# An antibody interface on the transcriptional activator PutR

## The site

A binder at this site on PutR, a transcriptional activator from Gammaproteobacteria, faces a mixed chemical problem. A nonpolar loop lies between helices bearing charged side chains and a strand with accessible backbone. Covering such a surface means excluding water from hydrocarbon while supplying partners for the polar groups alongside it. Every structure and effect described here is predicted, and none rests on a binding measurement.

Target sequence: MRRLERDGFITGYVALADAALLNANTVAFIQVLLTNTSTENLRAFNREMRALAEVESCHMVAGGFDYLIKIRCADMQHYQRFLGEKLAAIPLVAQTHTYVVIEEVKSETAIPLDNVPR

Starting antibody Fv: VH: EVQLVESGAEVKKPGASVKVSCKASGYTSTYYALTWVRQAPGQGLEWMGWILAHSGTANYAQRLQGRVTMTTDTSTSTAYMELRSLRSDDTAVYYCARVRSTSGQPLPKYFDPWGQGTLVTVSS VL: DIQMTQSPSSLSASVGDRVTITCRASQSIDSYLNWYQQKPGKAPKLLISAASSLESGVPSRFSGSGSGTDFTLTISSLQPDDFATYYCQQSKDYPWTFGQGTKLEIK

Backbone model:
Amino acid sequence: MRRLERDGFITGYVALADAALLNANTVAFIQVLLTNTSTENLRAFNREMRALAEVESCHMVAGGFDYLIKIRCADMQHYQRFLGEKLAAIPLVAQTHTYVVIEEVKSETAIPLDNVPR
Amino acid sequence: EVQLVESGAEVKKPGASVKVSCKASGYTSTYYALTWVRQAPGQGLEWMGWILAHSGTANYAQRLQGRVTMTTDTSTSTAYMELRSLRSDDTAVYYCARVRSTSGQPLPKYFDPWGQGTLVTVSS
Amino acid sequence: DIQMTQSPSSLSASVGDRVTITCRASQSIDSYLNWYQQKPGKAPKLLISAASSLESGVPSRFSGSGSGTDFTLTISSLQPDDFATYYCQQSKDYPWTFGQGTKLEIK
């Protein structure tokens, strides 16, 4: 264990938590399109996303939109406040498309070691 | 409730600079956007740019690029707009306003509330 | 830049009249259109967002309609408090622009 940490293979540890017990049952994926994708605007949006507690993950993507974000909120009312007050109010945000999660079929943070190339 | 209070009126000479402040209250966090809009006497409204309070990132109207700087101080909840190299046609009331949008499509950006405005007079 | 042209530039009307103000964009702005009211010496006040969404606390005699390039603000029965200058504003593309304003005066 200590050698894998020193060599950078293990970057940290996390505890797995029950979302229902934490009252964090609303999950959504949001596609975000920015007004323009200059380097400075991308960096600005990245800074805003890193700071928002509701944002569980944020990935810049190649395709028909610029970012895919995963958010976790207490309920749908919390989600609506987040969207209107924190995400859509950012002047860089041109469009959003939301996909509310009905069921988390598989959601794991561990890298499957069976699939890691040797 | 969000409220925006601006600094007092100013009189300037051509070539000088002015820095207008906008103090925000009623926000629950530092994650908000402000805009600046000016209005020359008897004229319409001209958008000047926006700033993100948390990061300090700003975007300026192209006509003002190079003369305007917007900043924030999150410790005092105060935003600033500085306009340099003043000319007589910069005489206007300068407003700050909160940028808002809807929670569903479409996502227009609109301004509510507004500060009370700061008159800046530029005269020789 | 997207130019916003309001019509008329000014008008006179009486209390109780129905008034329509138009705003035309130089290119499609979908529904990215907002309306503001401004009284002398005061900051603008938001009336309508997204072309037709009435803001909380705004009287129901105000309504907005349109999409694309042509938009209207309607006041169904003028009240003394409605004499002001009205502005449209687009946020589809930078720079965000306002119409030149429509001054509504008592007849």

HC and LC denote the Fv's heavy and light chains, each numbered sequentially rather than by an antibody scheme. Residues without either label belong to the target.

In the starting model, HC Ala33, HC Trp50, HC Leu52 and LC Trp96 pack against Pro91 in the target loop, while LC Tyr94 hydrogen-bonds to its backbone. CDR-H2 reaches helical Glu48, and CDR-H3 runs from Ala88 to the strand at Ala94–Thr96. Each round is compared with the current lead, initially this Fv.

## The strand edge and the Pro91 loop

In round 1, if the binder takes on LC Y32T, its engagement with the target will likely be preserved. The CDR-L1 tyrosine only grazes Ala94 and Gln95, and the shorter threonine makes no lasting contact, although HC Gln105 gains packing on His97. The ring appears dispensable here, and the lead is unchanged.

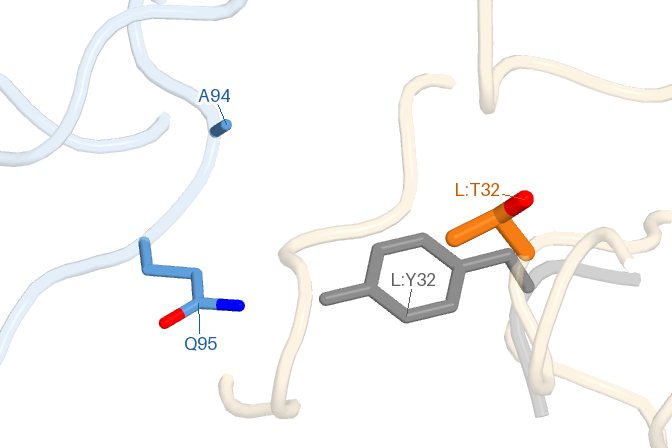
LC Y32T near target Ala94 and Gln95, with the old side chain in gray, the new one in orange and target residues in blue. Throughout, dashed lines are the polar contacts of just the one model drawn; a bond that most other predictions lack is treated as absent in the text.

In round 2, it would seem that HC L52F/LC W96Y leaves predicted affinity lower. HC Leu52 ordinarily lies against Glu48, Ile90 and Pro91, and LC Trp96 covers Pro91. The variant has no reliable pose and is dropped. Reshaping two contacts to one proline may spoil the fit, but their effects cannot be separated.

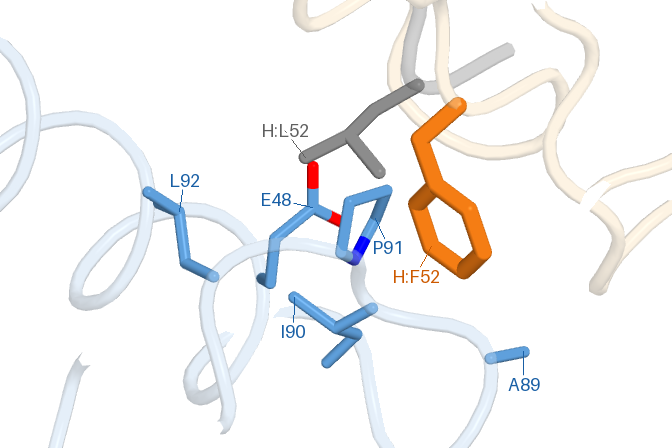
HC L52F beside target Glu48 and Ala89–Leu92.

With HC S103N/L107Y in round 3, predicted affinity stays about where it was. HC Asn103 loses the serine's marginal contact with Leu83. HC Tyr107 retains the leucine's packing on Ala88 and Ala94–Thr96, adds Val93, and hydrogen-bonds to Thr96 and, backbone to backbone, to Ala94. The new bonds may merely repay the cost of displacing water. Neither mutation is kept.

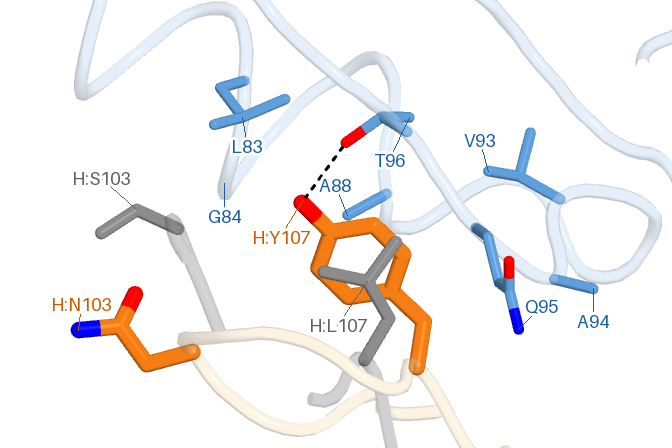
HC L107Y/S103N with target Leu83, Ala88 and Val93–Thr96.

Probably, HC L107M in round 4 leaves the binder holding the target just as tightly in the model. Methionine covers the same four residues as leucine, suggesting that this patch accepts sizeable hydrophobic side chains of different shapes. Leucine stays.

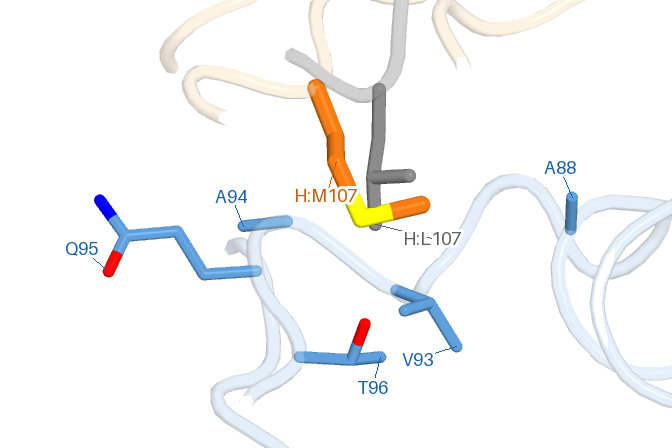
HC L107M against target Ala88 and Val93–Thr96.

When HC Y31N/L52F is introduced in round 5, predicted binding is weakened. HC Tyr31 of CDR-H1 normally packs on target Leu52 and hydrogen-bonds to the Ala51 backbone, contacts that a short asparagine might struggle to reproduce. No dependable pose emerges, and the pair is discarded. HC L52F is shared with round 2 but accompanied both times, so its own role is unresolved.

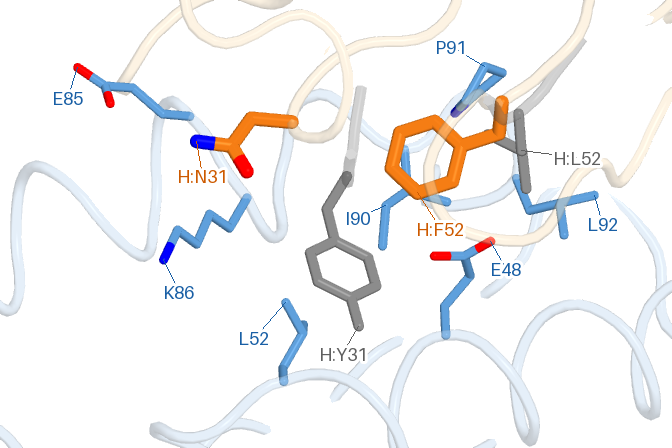
HC L52F/Y31N near target Glu48, Leu52, Lys86 and Pro91.

If the binder takes on LC Y32Q in round 6, its engagement will likely be preserved. Glutamine, like threonine, finds no steady partner where tyrosine brushed the strand, while HC Ser103 gains packing on Leu83. The position again looks permissive, and the lead stands.

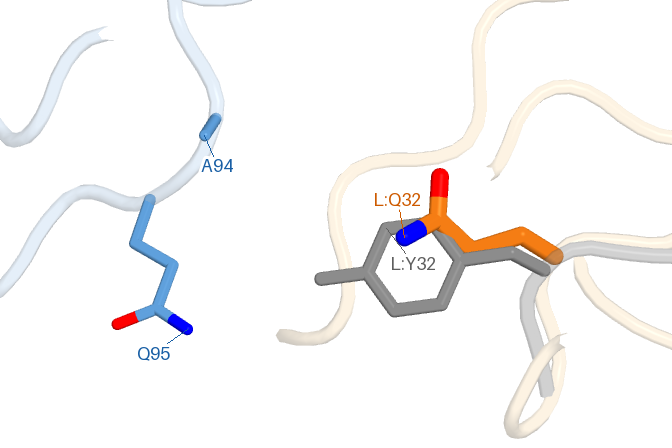
LC Y32Q near target Ala94 and Gln95.

It would seem that HC A33L/V99Y/S101G with LC Y94R, in round 7, leaves predicted affinity far lower. HC Ala33 and HC Val99, which respectively pack on and graze Pro91, both grow; HC Ser101 loses the side chain that meets Ala88; and a cation replaces the tyrosine bonded to the Pro91 backbone. Crowding around the proline is plausible, but no pose is trustworthy enough to show it. All four are rejected.

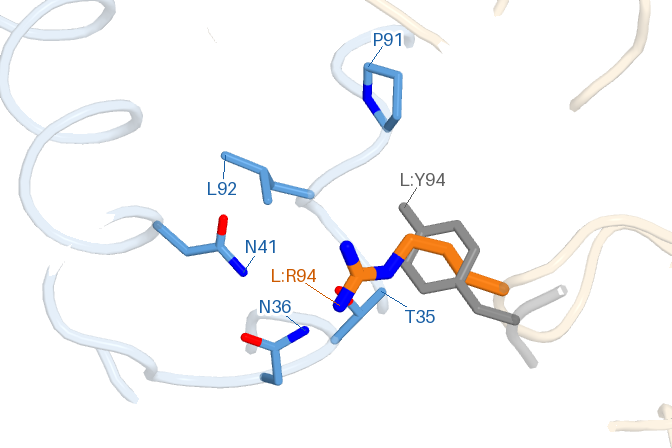
LC Y94R, laid onto the earlier design's pose, near target Thr35, Asn36, Pro91 and Leu92.

## CDR-L3 and the heavy-chain loops

With HC S29N/LC Y94F in round 8, predicted affinity rises sharply. HC Asn29 hydrogen-bonds to Glu85, where serine had no stable contact. LC Phe94 gives up the tyrosine's bond to the Pro91 backbone and packs on Thr35, Pro91 and Leu92. HC Pro106 also gains packing on Gln95, and LC Asp93 on Thr35. Removing the hydroxyl may let the ring settle onto nonpolar surface, though neither mutation is tested alone. This pair is carried forward as the current lead.

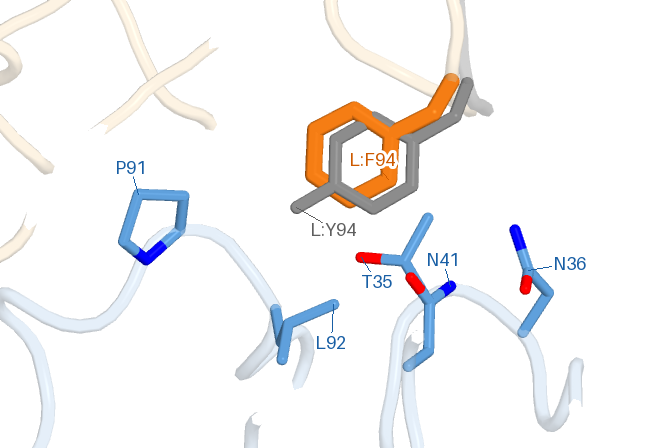
LC Y94F near target Thr35, Pro91 and Leu92, with the old binder laid onto the new pose.

Probably, HC P108V in round 9 leaves the binder gripping the target more tightly in the model. Neither residue makes steady target contact, and LC Asp93 loses its packing on Thr35, so the contacts do not explain the gain. Releasing proline's backbone constraint may help CDR-H3 position its neighbouring residues. The valine joins the lead.

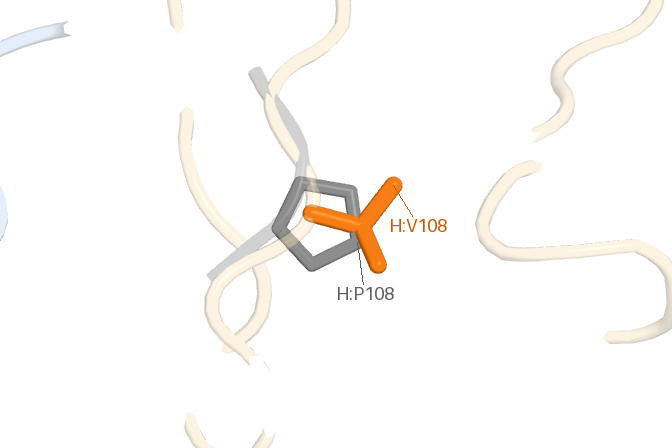
HC P108V, with no target residue close enough to be drawn.

When HC L52F is introduced alone in round 10, predicted binding is left essentially unchanged. The ring keeps leucine's contacts with Glu48 and Ile90 but exchanges Pro91 for Ala89. LC Tyr32 gains packing on Ala94, while hydrogen bonds from HC Asn29 to Glu85 and HC Asn59 to Asn41 disappear, suggesting that neither is essential. Phenylalanine is thus tolerated in this lead, though it may not have been in the starting Fv. Leucine is retained.

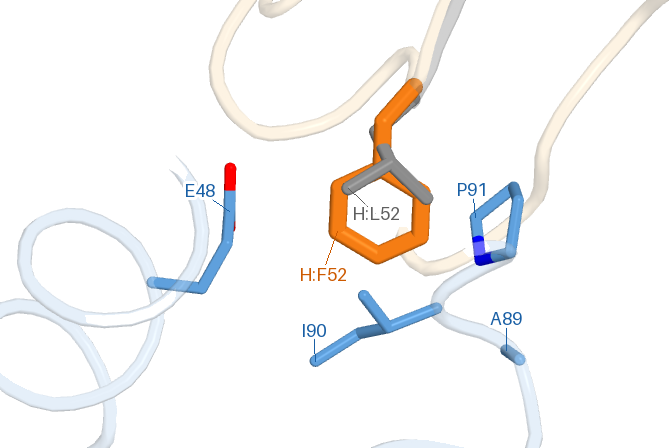
HC L52F against target Glu48 and Ala89–Pro91.

## Between Glu48 and the Thr35 loop

If the binder takes on HC Y31G/L52P/S101H with LC D93E in round 11, its engagement will likely be severely impaired. HC Gly31 forfeits the tyrosine's packing on target Leu52 and Lys86, and HC Pro52 keeps Glu48 but releases Ile90 and Pro91. LC Glu93 loses the aspartate's hydrogen bond and packing with Asn36. Bonds to Glu85, Glu48 and Asn41 also go. Closer packing of HC His101 on Ala88 and HC Thr57 on Arg47 apparently cannot offset such widespread losses, and the set is dropped.

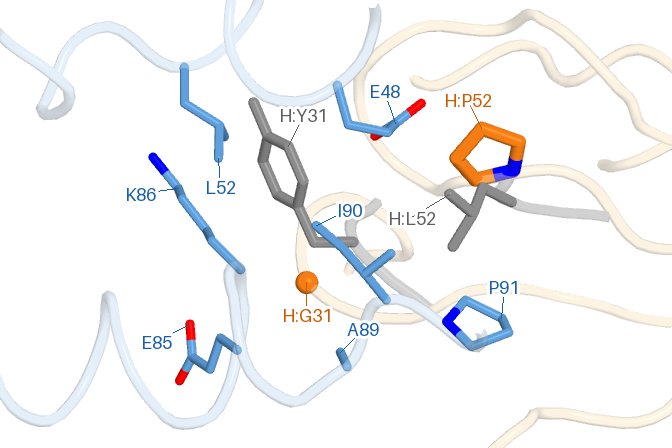
HC L52P/Y31G with target Glu48, Leu52, Lys86, Ile90 and Pro91.

It would seem that LC K92M/F94L, in round 12, leaves predicted affinity lower. LC Met92 skims Thr35 just as lysine does, whereas LC Leu94 keeps Leu92 but loses the phenylalanine's contact with Pro91. Aromatic faces pack well against proline rings, making that loss the likelier cause, although it is not isolated. The lead is unchanged.

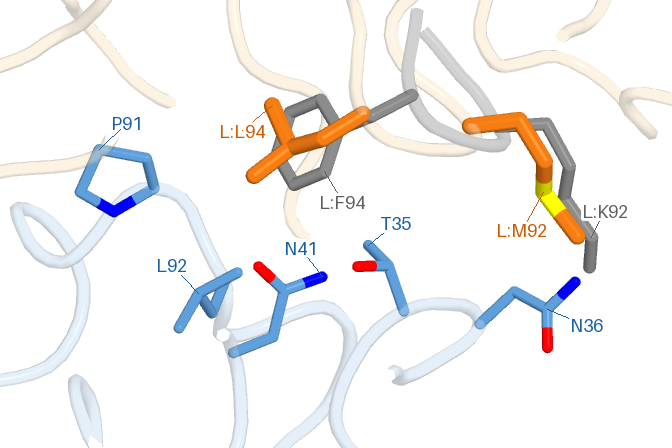
LC F94L/K92M near target Thr35, Pro91 and Leu92.

With HC W50D/L52K/S101P and LC K92T in round 13, predicted affinity falls steeply. HC Asp50 hardly reaches Pro91, where tryptophan covered both it and Leu92, and HC Lys52 packs only on Glu48. The pose shifts, breaking the contacts of HC Ala33 with Pro91 and HC Asn59 with Asn41. HC Pro101 packs on Ala88 and Ala89, HC Lys109 gains Ala89, and the LC Thr92 backbone bonds to Thr35. These gains probably cannot repay replacing hydrophobic cover with charges, and nothing is kept.

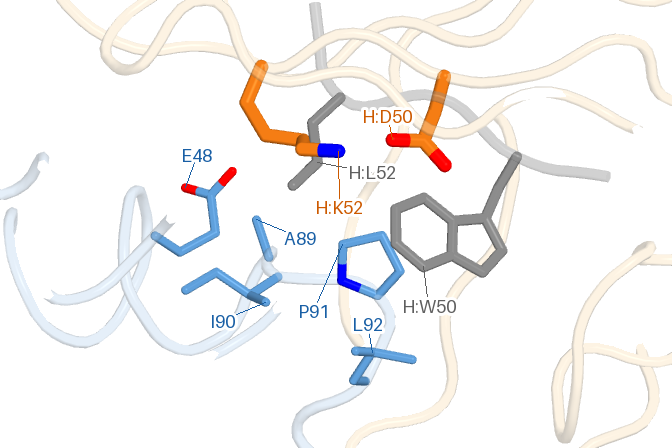
HC L52K/W50D beside target Glu48 and Ile90–Leu92.

Probably, HC L52Y/LC F94N in round 14 leaves the binder holding the target less tightly in the model. HC Tyr52 preserves leucine's contacts and adds Ala89 and a hydrogen bond to the Lys86 backbone, although HC Asn29 releases Glu85. LC Asn94 abandons Pro91 and Leu92 and only brushes Asn36. As in round 12, the missing LC ring is the more plausible cause. The pair is set aside.

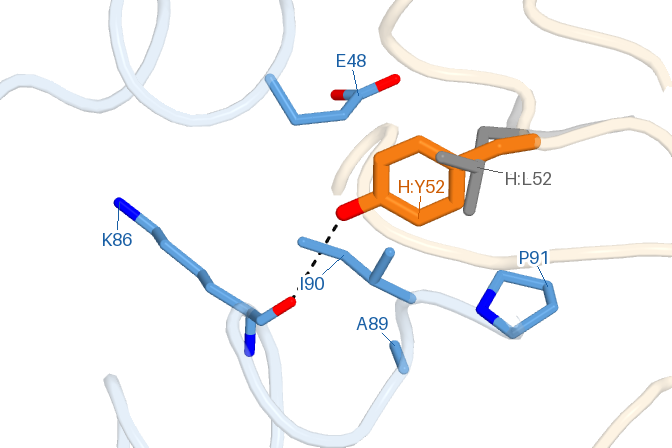
HC L52Y among target Glu48, Lys86 and Ala89–Pro91.

## CDR-H3 along the target strand

When HC A58T/S103R/P106Q with LC K92G is introduced in round 15, predicted binding is improved. HC Thr58 newly grazes Glu40, HC Arg103 has no steady partner, and HC Gln106 and LC Gly92 keep their predecessors' faint contacts with Ala94/Gln95 and Thr35, respectively. The clearer change is at unmutated HC Gln105. It trades its Gln95 packing and earlier Thr96 bonds for a backbone-to-backbone bond with Thr96, plus packing and a hydrogen bond with His97. Removing the adjacent proline may permit this pairing, but no single mutation can be credited. All four enter the lead.

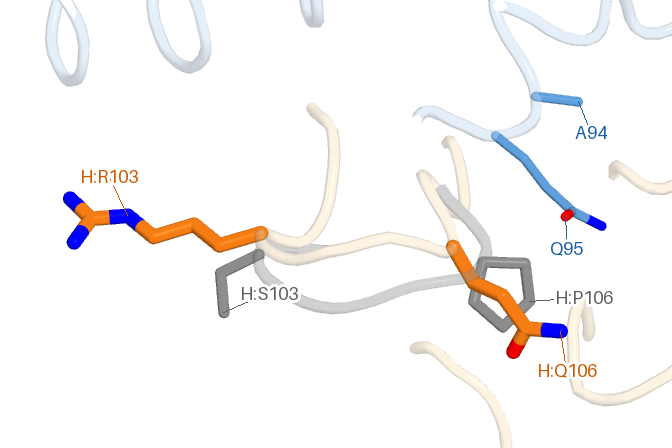
HC P106Q/S103R near target Ala94 and Gln95.

If the binder takes on HC L52D/Q106F/L107I/K109R in round 16, its engagement will likely be greatly impaired. HC Asp52 replaces hydrophobic packing with a negative charge close to Glu48. Branched HC Ile107 keeps Ala94 but loses Ala88 and Val93, and the contacts of HC Ser101 with Ala88 and HC Asn59 with Asn41 vanish. HC Phe106 packs on Gln95, while HC Arg109 reproduces lysine's Pro91 packing and bonds to the Ala88, Ile90 and Val93 backbone. Repulsion and lost packing are the likeliest explanations, and the variant is rejected.

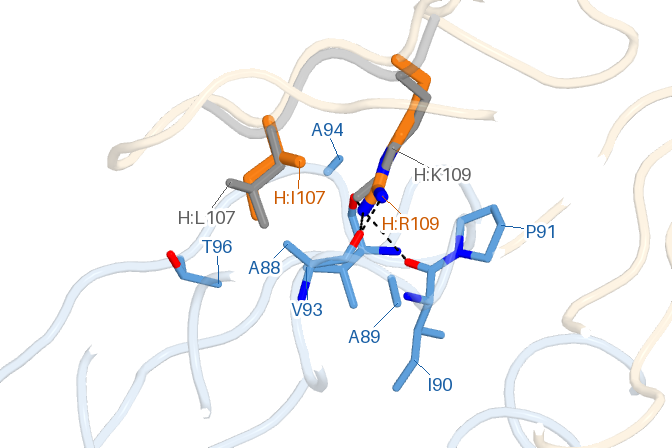
HC K109R/L107I with target Ala88, Ile90, Pro91, Val93 and Ala94.

It would seem that HC A33V/L107P, in round 17, leaves predicted affinity lower. HC Val33 keeps Pro91 and adds Ala89, but HC Pro107 retains only Ala88, losing Val93 and the backbone bond to Ala94. Proline lacks an amide hydrogen and restricts the chain, which may prevent strand pairing. HC Tyr31 gains contacts with Glu48 and HC His54 with Ala51, while HC Thr57 releases Glu48 and LC Phe94 releases Thr35. Neither mutation is adopted.

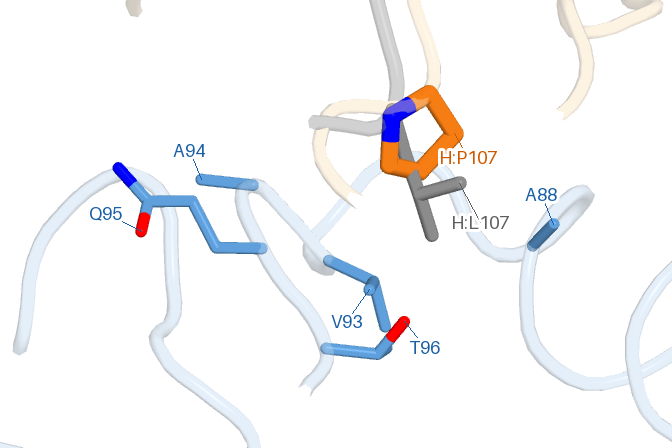
HC L107P against target Ala88 and Val93–Thr96.

## The complete interface

The best design overall is the lead from round 15, carrying HC S29N/A58T/S103R/P106Q/P108V and LC K92G/Y94F. Its interface is modelled with confidence, and it is predicted to bind far better than the starting Fv.

Final sequence: VH: EVQLVESGAEVKKPGASVKVSCKASGYTNTYYALTWVRQAPGQGLEWMGWILAHSGTTNYAQRLQGRVTMTTDTSTSTAYMELRSLRSDDTAVYYCARVRSTRGQQLVKYFDPWGQGTLVTVSS VL: DIQMTQSPSSLSASVGDRVTITCRASQSIDSYLNWYQQKPGKAPKLLISAASSLESGVPSRFSGSGSGTDFTLTISSLQPDDFATYYCQQSGDFPWTFGQGTKLEIK

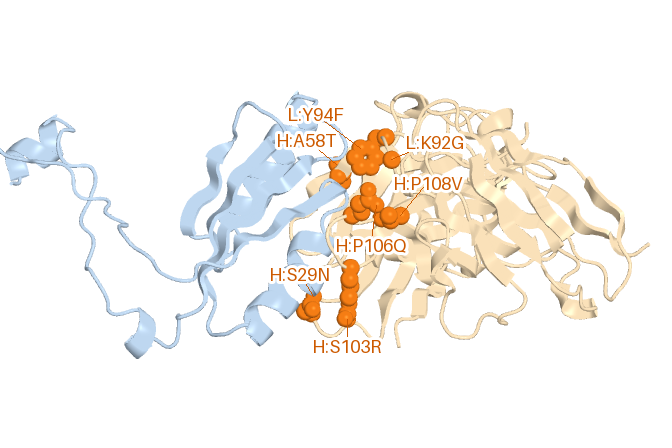
The whole final complex, with the target in pale blue, the binder in pale orange and side chains that differ from the start as orange spheres.

The predictions favor a nonpolar enclosure around Pro91 and Leu92, formed by HC Trp50, LC Trp96, LC Phe94 and small HC Ala33. HC Leu52 extends it toward Ile90, and phenylalanine is tolerated there. Polar partners belong around this centre: HC His54, Ser55 and Thr57 for Glu48, HC Asn59 for Asn41, and LC Asp93 for Asn36. HC Tyr31 supplies a ring to cover target Leu52 and Lys86.

Along CDR-H3, the models favor a cationic donor at HC 109 for the backbone of Ala88, Ile90 and Val93, a sizeable hydrophobic residue such as leucine at HC 107, and backbone pairing with Ala94 and Thr96, with HC Gln105 also engaging His97. The preferred design has no proline at HC 106 or 108, positions with little direct contact.

The changes to avoid, all inferred from combined mutations, are charges at HC 50 or 52, proline at HC 52 or 107, loss of the ring at LC 94 or HC 31, and simultaneous enlargement of the small residues facing Pro91.